Nanobody substitutions against a SUF system Fe-S cluster assembly protein

The target was a SUF system Fe-S cluster assembly protein from Pseudomonadota, and the site lay mostly on its loops. All structures and effects on binding were computed predictions, not measurements.

Target sequence: MNETLTPYIKKPEGADDKPIESGARPRTPEELRPDIVDALRTVYDPEIPVNIYDLGLIYNFEIDEDYFVDVSMTLTAPGCPVAETFPGIVENAVKSVVGVSDARVELTFDPPWTMDNMSEEAKLELGMI

Starting nanobody, numbered sequentially rather than by an antibody scheme: QLQLVESGGGLVQPGGSLRLSCEASGFTVSNYAMYWYRQAPGKQRELVAFILIFGMIYYADSVKGRFTISRDNAKNTVYLQMNSLRPEDTAIYYCVTTRNIGGRYSLYWGKGTPVTVSS

Predicted structure:
């Protein structure tokens, strides 16, 4: 089995359960956004060594009033076999954020991903600029 | 045991051609994204081209239309065909792949093969 075709996650400590930690009050959806972005940055593309957020694979995410997170994302190519497993990995990363009730990932290839979707920081790290 | 060995570099006149080869051992090239990087003295490493597992290919603007990346799975080798070479293409060229160590992605670099384009 080829480990390099499987997306890798650098898990933060304590991510599997959603206990109320340190007596925190419920956060607004706006307050969760940075933590959701941080979680997405733990998920890496198996082909391009950049996290999926900086790679530009996340087109949008919305958090509703029940703290359900809808993520719209793509892949670098539509025929990639990781399309079967990648949504679940992203869902689990988002669900690990304290305050998130559940998450759903929708894959879309319209518009198709291009290298221009990458953040400037990712382009510098890859040696494109 | 993972190794990338580049070859095919040398001295060539402007307008000439070279084909670089990257022979891999310890893994199968068709199962990994493969990259060509270059670095000229005193400059930062520059991504030249890559080929992804299912055939998506990228070229830097500076080489587009002149360079072609390909792979030969039977020889476990990736190629960079360099045509219409210019003095600014002078660099050490590196074959690169991804490597996962303890959940961290990093690039794994070959030894490099020097290319000099000079009249």
């Amino acid at each position: 089995m080829n480990e390099t075709l499987t997306p890798y996650i650098k898990k933060p400590e304590g991510a599997d359960d959603k206990p109320i930690e340190s007596g925190a009050r419920p956060r607004t959806p706006e307050e969760l956004r940075p933590d959701i972005v941080d979680a997405l940055r733990t998920v890496y593309d198996p082909e391009i060594p950049v996290n999926i957020y900086d790679l530009g694979l996340i087109y949008n995410f919305e958090i509703d009033e029940d703290y359900f997170v809808d993520v719209s994302m793509t892949l670098t190519a539509p025929g990639c076999p990781v399309a079967e497993t990648f949504p679940g990995i992203v869902e689990n990363a988002v669900k690990s954020v304290v305050g998130v009730s559940d998450a759903r990932v929708e894959l879309t290839f319209d518009p198709p991903w291009t290298m221009d979707n990458m953040s400037e920081e990712a382009k510098l790290e890859l040696g494109m600029i | 045991q993972l190794q990338l060995v580049e070859s095919g570099g040398g001295l060539v006149q402007p307008g000439g051609s070279l084909r670089l080869s990257c022979e891999a051992s310890g893994f199968t090239v068709s199962n990994y994204a493969m990259y060509w990087y270059r670095q000229a003295p005193g400059k930062q490493r520059e991504l030249v081209a890559f080929i992804l597992i299912f055939g998506m290919i990228y070229y830097a603007d500076s080489v587009k239309g002149r360079f072609t990346i390909s792979r030969d799975n039977a020889k476990n080798t990736v190629y960079l065909q360099m045509n219409s070479l210019r003095p600014e293409d002078t660099a050490i060229y590196y074959c690169v792949t991804t490597r996962n160590i303890g959940g961290r992605y990093s690039l794994y670099w070959g030894k490099g093969t020097p290319v000099t384009v000079s009249s």

In the starting model, the binder's Ala33, Tyr35, Leu52 and Ile53 gathered around target Glu47. CDR2 also covered a largely nonpolar surface including target Pro81, Trp113, Met115 and Met128, while CDR3 lay against target Tyr8, Pro46 and Pro49. Framework Tyr37 and Leu47 hydrogen-bonded to the backbone of target Leu126 and Gly127, respectively.

Mutant 1, containing Leu52Thr and Tyr58Ser in CDR2, was predicted to bind far more loosely than the start. Leu52 had rested on target Glu47 and Ile48, and Tyr58 on target Met115 and Met128. The mutant could not be placed reliably, but two small polar side chains probably gave up too much nonpolar contact.

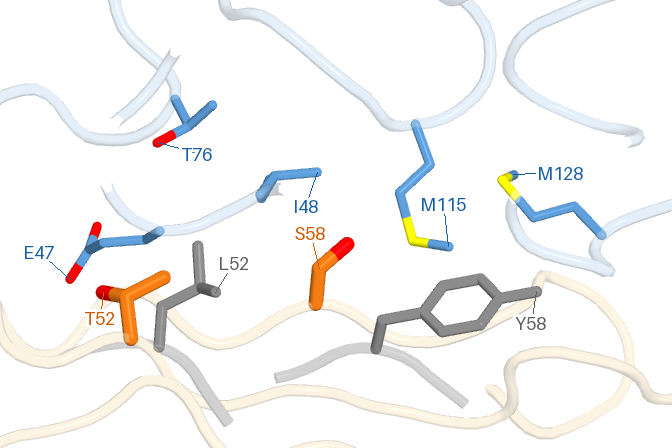
Leu52Thr and Tyr58Ser, with old side chains gray, new ones orange, and target residues including Glu47, Ile48, Met115 and Met128 blue. These views use one predicted model apiece and draw its polar contacts as dashes; the text counts only contacts that most of the models share.

Mutant 2 carried Ala33Lys in CDR1 with Phe50Tyr and Leu52Arg in CDR2, and showed a large loss of predicted affinity against the start. Ala33 and Leu52 had touched target Glu47, and Phe50 target Met115. No dependable pose emerged. Positive charges might seem suited to a glutamate, but these long side chains may have lacked room.

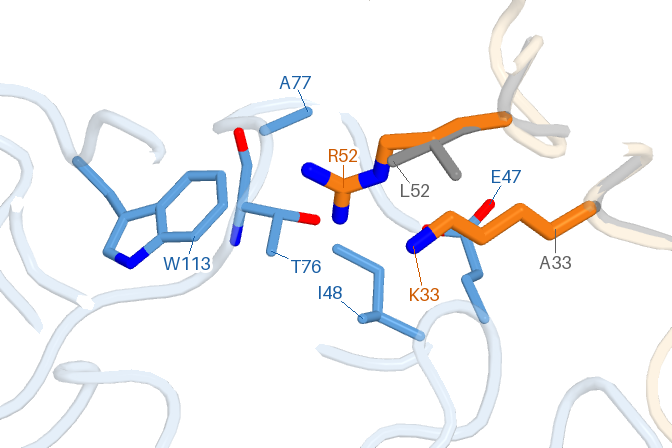
Leu52Arg and Ala33Lys, laid onto the earlier design's pose, near target Glu47 and Ile48.

For mutant 3, Tyr105Val in CDR3, the binding prediction was essentially no change, and the start was retained. Tyrosine had contacted target Tyr8, Pro46 and Pro49, whereas valine reached only Pro49. The ring's wider coverage apparently added little.

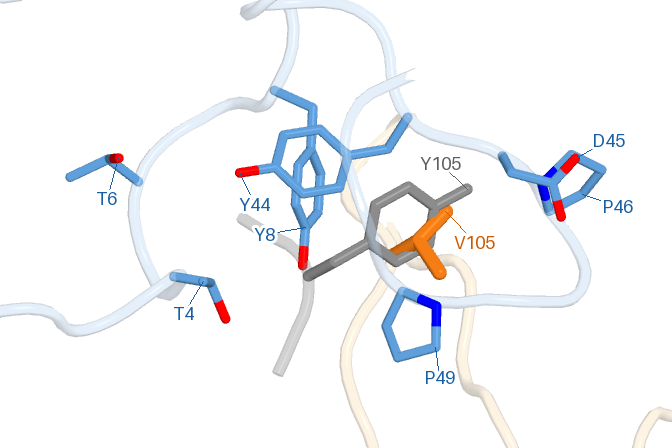
Tyr105Val beside target Tyr8, Pro46 and Pro49.

Mutant 4, Tyr58Arg in CDR2, was a large step backward from the start in modelled binding. Its placement was too uncertain to assign contacts. The aromatic ring had lain against target Met115 and Met128, whose nonpolar side chains probably suited it better than they did a flexible, charged arginine.

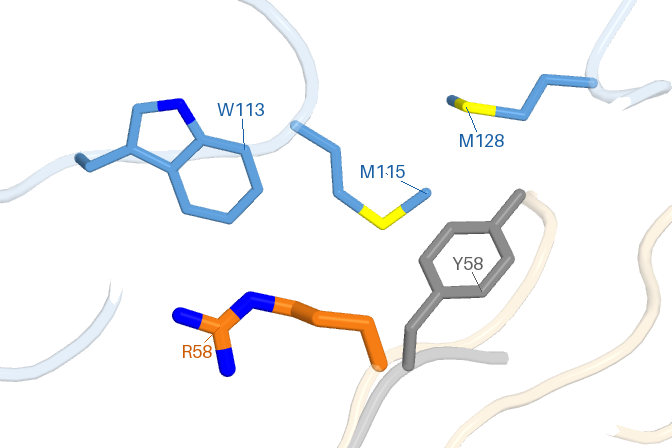
Tyr58Arg with target Trp113, Met115 and Met128.

Mutant 5, containing Asn100Asp and Tyr105Asn in CDR3, was predicted to bind about as tightly as the start and was not kept. Position 100 lost its contact with target Tyr8, and Asn105 only grazed target Asp45, Pro46 and Pro49. These CDR3 contacts again seemed dispensable.

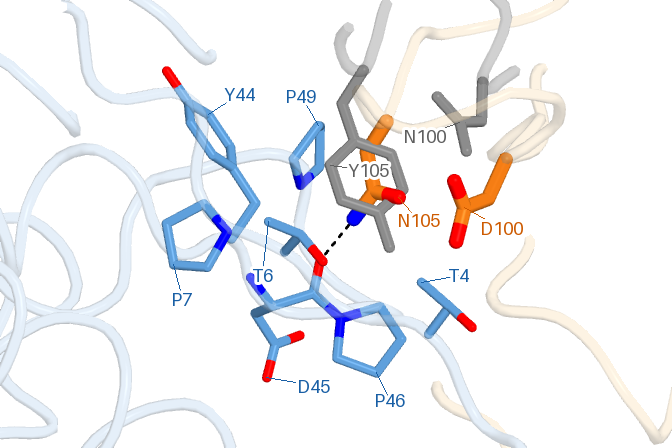
Tyr105Asn and Asn100Asp near target Thr6, Asp45, Pro46 and Pro49.

Mutant 6 carried Tyr32Arg in CDR1, Phe50Met in CDR2 and Tyr105Val in CDR3, and showed a gain in predicted affinity over the start. Arg32 exchanged tyrosine's contact with target Thr4 for a salt bridge to target Glu3. Met50 kept target Met115 and added Ile48, perhaps because a flexible chain fitted between them better than a ring. Val105 touched target Pro49, and binder Thr98 gained contact with target Glu47. Tyr105Val alone had been neutral, but no substitution could be singled out as the cause. All three were carried forward.

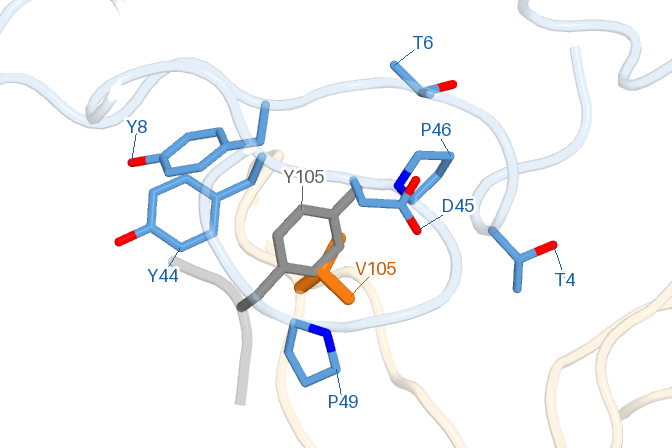
Tyr105Val among target Tyr8, Tyr44, Pro46 and Pro49.

For mutant 7, Arg32Tyr in CDR1 with Phe54Ile in CDR2, the prediction was no real change in binding from mutant 6, which remained the best design so far. The salt bridge to target Glu3 disappeared, position 54 moved from target Cys80 and Pro81 to Ala77 and Gly79, and binder Met56 lost target Met115. Unless the substitutions offset each other, neither the bridge nor the ring was essential.

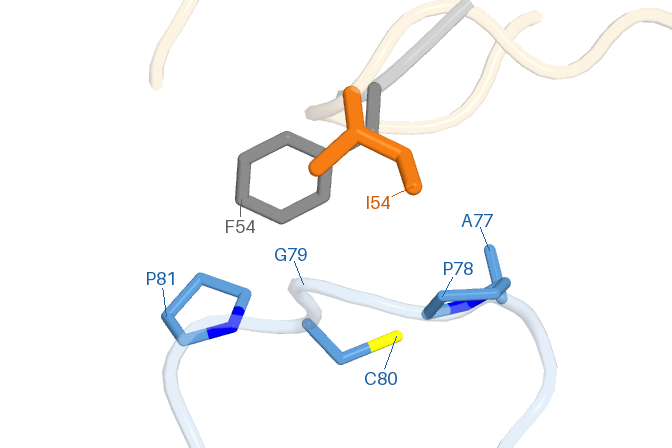
Phe54Ile beside the target loop from Ala77 to Pro81.

Mutant 8, Arg32Asn in CDR1 with Arg104Trp in CDR3, was a step backward from mutant 6 in computed binding. Asn32 gave up the salt bridge and merely brushed target Asn2. Arg104 had leaned on target Tyr8, close to the positive charge of target Lys10, while tryptophan contacted only Lys10. Either lost interaction could have contributed.

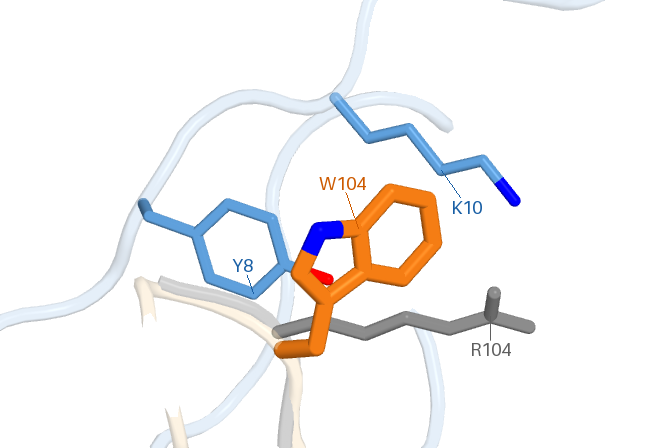
Arg104Trp with target Tyr8 and Lys10.

Mutant 9, containing only Arg104Glu, was predicted to bind more tightly than mutant 6. Glutamate kept the contact with target Tyr8 and also lay against target Lys10. Replacing a like charge with an opposite one probably relieved repulsion, although no salt bridge appeared. Neighbouring Val105 gained packing and a backbone hydrogen bond with target Tyr8, while binder Thr98 lost target Glu47. The substitution was kept.

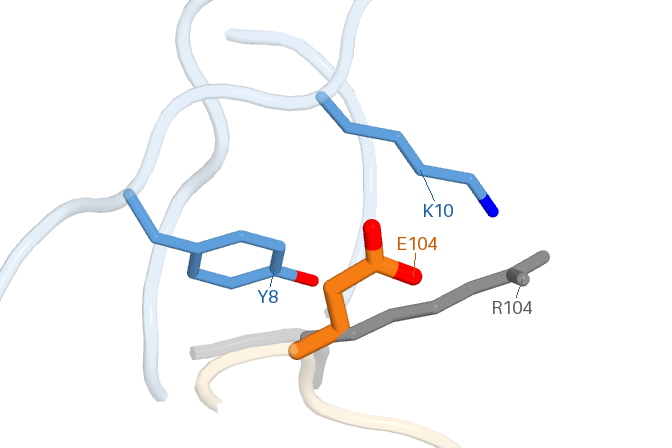
Arg104Glu with target Tyr8 and Lys10.

Mutant 10, carrying Phe54Ala and Met56Phe in CDR2, showed higher predicted affinity than mutant 9. Ala54 touched target Gly79 in place of Cys80 and Pro81. Phe56 spanned target Trp113 and Met115, where methionine had reached only Trp113. Binder Leu52, Ile53 and Val105 picked up target Thr76, Pro81 and Pro46, respectively, while Arg32 lost its salt bridge and Ile53 left target Leu5. Removing one ring and adding another may have let CDR2 settle more closely, though neither substitution was tested alone. This became the best design so far.

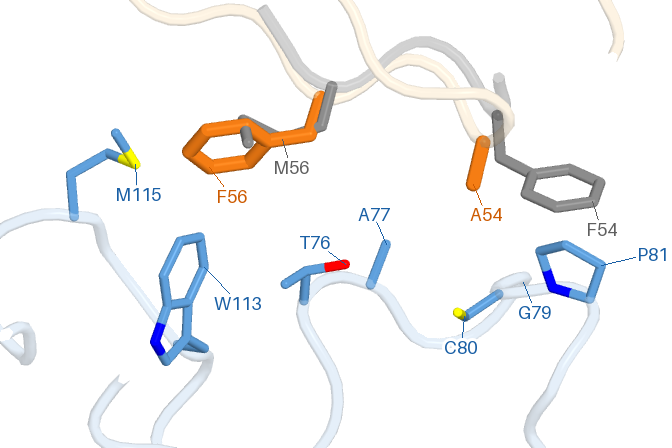
Phe54Ala and Met56Phe near target Gly79, Pro81, Trp113 and Met115.

For mutant 11, Ala33Gly in CDR1 with Val105Phe in CDR3, the binding prediction was a loss relative to mutant 10. Without the methyl group, position 33 scarcely reached target Glu47. Phe105 spread over target Tyr44, Asp45, Pro46 and Pro49 but lost valine's packing and backbone hydrogen bond with target Tyr8. The broader contact apparently did not make up for what was given away.

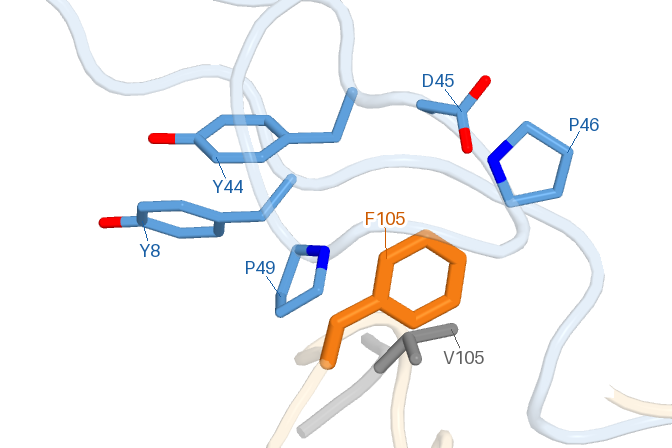
Val105Phe beside target Tyr8, Tyr44, Asp45, Pro46 and Pro49.

Mutant 12, with Ile53Val, Phe56Leu and Tyr58Phe in CDR2, was neither a gain nor a loss in modelled binding, so mutant 10 stood. Val53 preserved the contacts with target Glu47 and Pro81, including the backbone hydrogen bond, and added target Leu5. Leu56 kept target Trp113 but lost Met115. Phe58 still met target Met115 and Met128, suggesting that the ring mattered more than the hydroxyl.

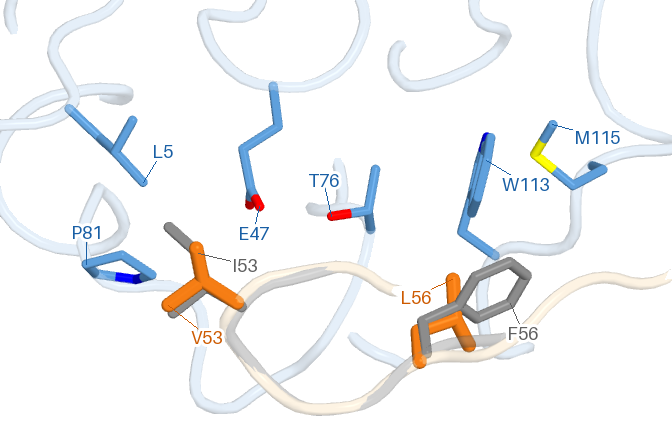
Ile53Val and Phe56Leu near target Glu47, Pro81, Trp113 and Met115.

Mutant 13, containing Gly103Asn in CDR3, was predicted to bind about as tightly as mutant 10 and was not adopted. Glycine had only skimmed target Tyr8, and asparagine did little more against target Tyr8 and Ile9, consistent with a position at the interface's edge.

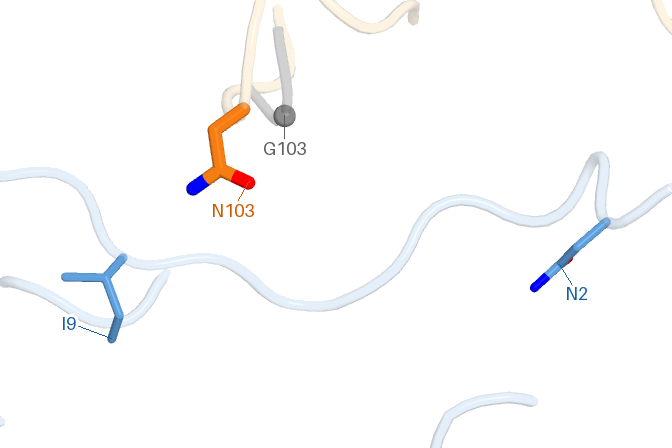
Gly103Asn with target Asn2 and Ile9.

Mutant 14, carrying Ala33Ile in CDR1, showed a large loss of predicted affinity compared with mutant 10. Isoleucine still touched target Glu47, but binder Leu52, Ile53 and Ala54 lost target Thr76, Pro81 and Gly79, respectively. The branched side chain probably acted as a wedge, holding CDR2 away from that loop.

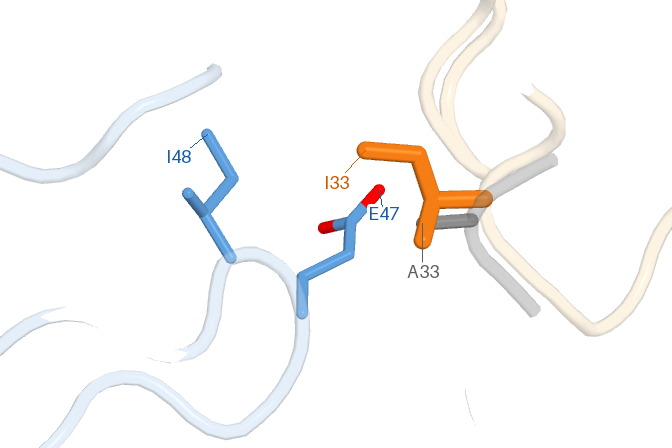
Ala33Ile beside target Glu47 and Ile48.

For mutant 15, Leu52Val with Tyr58Asn in CDR2, the binding prediction was a large loss against mutant 10. Val52 kept target Glu47 but lost Ile48 and Thr76, and Asn58 kept target Met115 but lost Met128. Binder Phe56 shifted from target Met115 to Ala77, and framework Leu47 picked up target Met128. As in mutant 1, shorter side chains at these two positions seemed unable to fill the space.

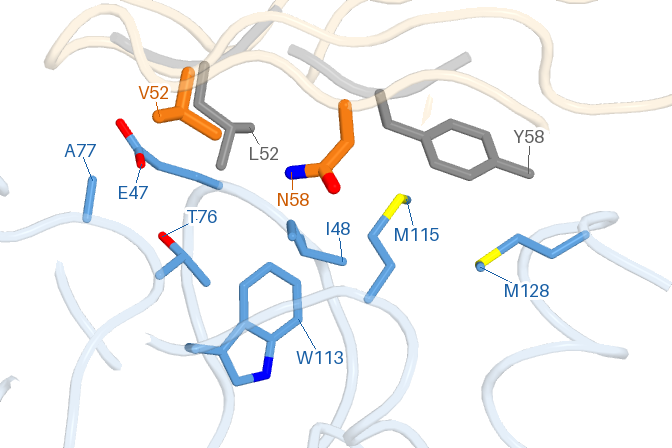
Leu52Val and Tyr58Asn near target Glu47, Ile48, Thr76, Met115 and Met128.

Mutant 16, Asn100Gln in CDR3, was level with mutant 10 in computed binding and was not kept. Asparagine had made no consistent contact, whereas the longer glutamine touched target Leu5 and hydrogen-bonded to target Thr6, including its backbone. Those bonds may simply have replaced bonds to water.

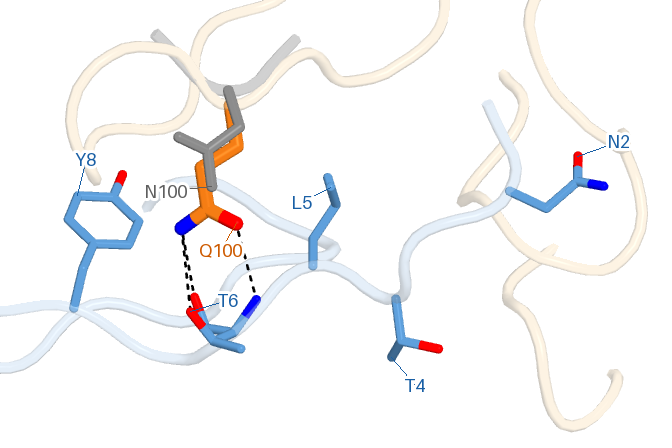
Asn100Gln with target Leu5, Thr6 and Tyr8.

Mutant 17, containing Leu52Ile in CDR2 and Asn100Ile in CDR3, was predicted to bind more loosely than mutant 10. Ile52 held target Glu47 and Thr76 but lost Ile48. Ile100 newly reached target Leu5, binder Thr28 hydrogen-bonded to target Glu3, and binder Ala54 added target Cys80. Branching closer to the backbone may have fitted position 52 less well, but the two substitutions were not separated.

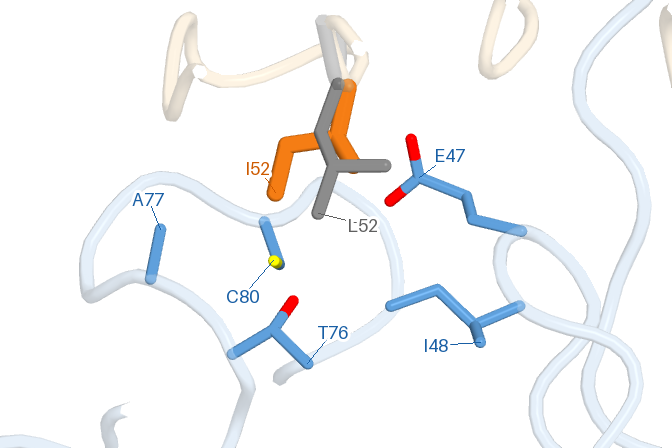
Leu52Ile beside target Glu47, Ile48 and Thr76.

The best design overall was mutant 10, which carried Tyr32Arg, Phe50Met, Phe54Ala, Met56Phe, Arg104Glu and Tyr105Val. It was predicted to bind far better than the start, with a confidently modelled interface.

Final sequence: QLQLVESGGGLVQPGGSLRLSCEASGFTVSNRAMYWYRQAPGKQRELVAMILIAGFIYYADSVKGRFTISRDNAKNTVYLQMNSLRPEDTAIYYCVTTRNIGGEVSLYWGKGTPVTVSS

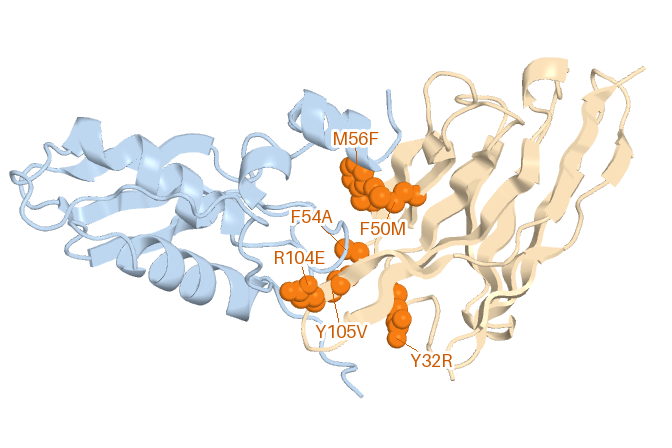
The whole final complex, with the target pale blue, the binder pale orange and side chains that differ from the start as orange spheres.

The predictions favored a close fit around target Glu47 and Ile48, with alanine at binder position 33, leucine at 52, and hydrogen bonds from Tyr35 and the backbone of 53. They also favored an aromatic ring at 58, either tyrosine or phenylalanine, against target Met115 and Met128, while framework Tyr37 and Leu47 kept their bonds to the target backbone. A flexible Met50, a small Ala54 and a nonpolar Phe56 on target Trp113 completed the packing, though each was supported only in combination. In CDR3, the preference was for glutamate over arginine at 104, near target Lys10, with Val105 lying against target Tyr8.

The predictions disfavored bulk at binder position 33, arginine at 58, and shortening 52 and 58 together. Every mutant that replaced Leu52 fared worse, although each also carried other substitutions. Extra contacts from positions 100 and 103 brought no predicted benefit, so preserving the fit around target Glu47 and the two target methionines appeared to matter more than extending the rim.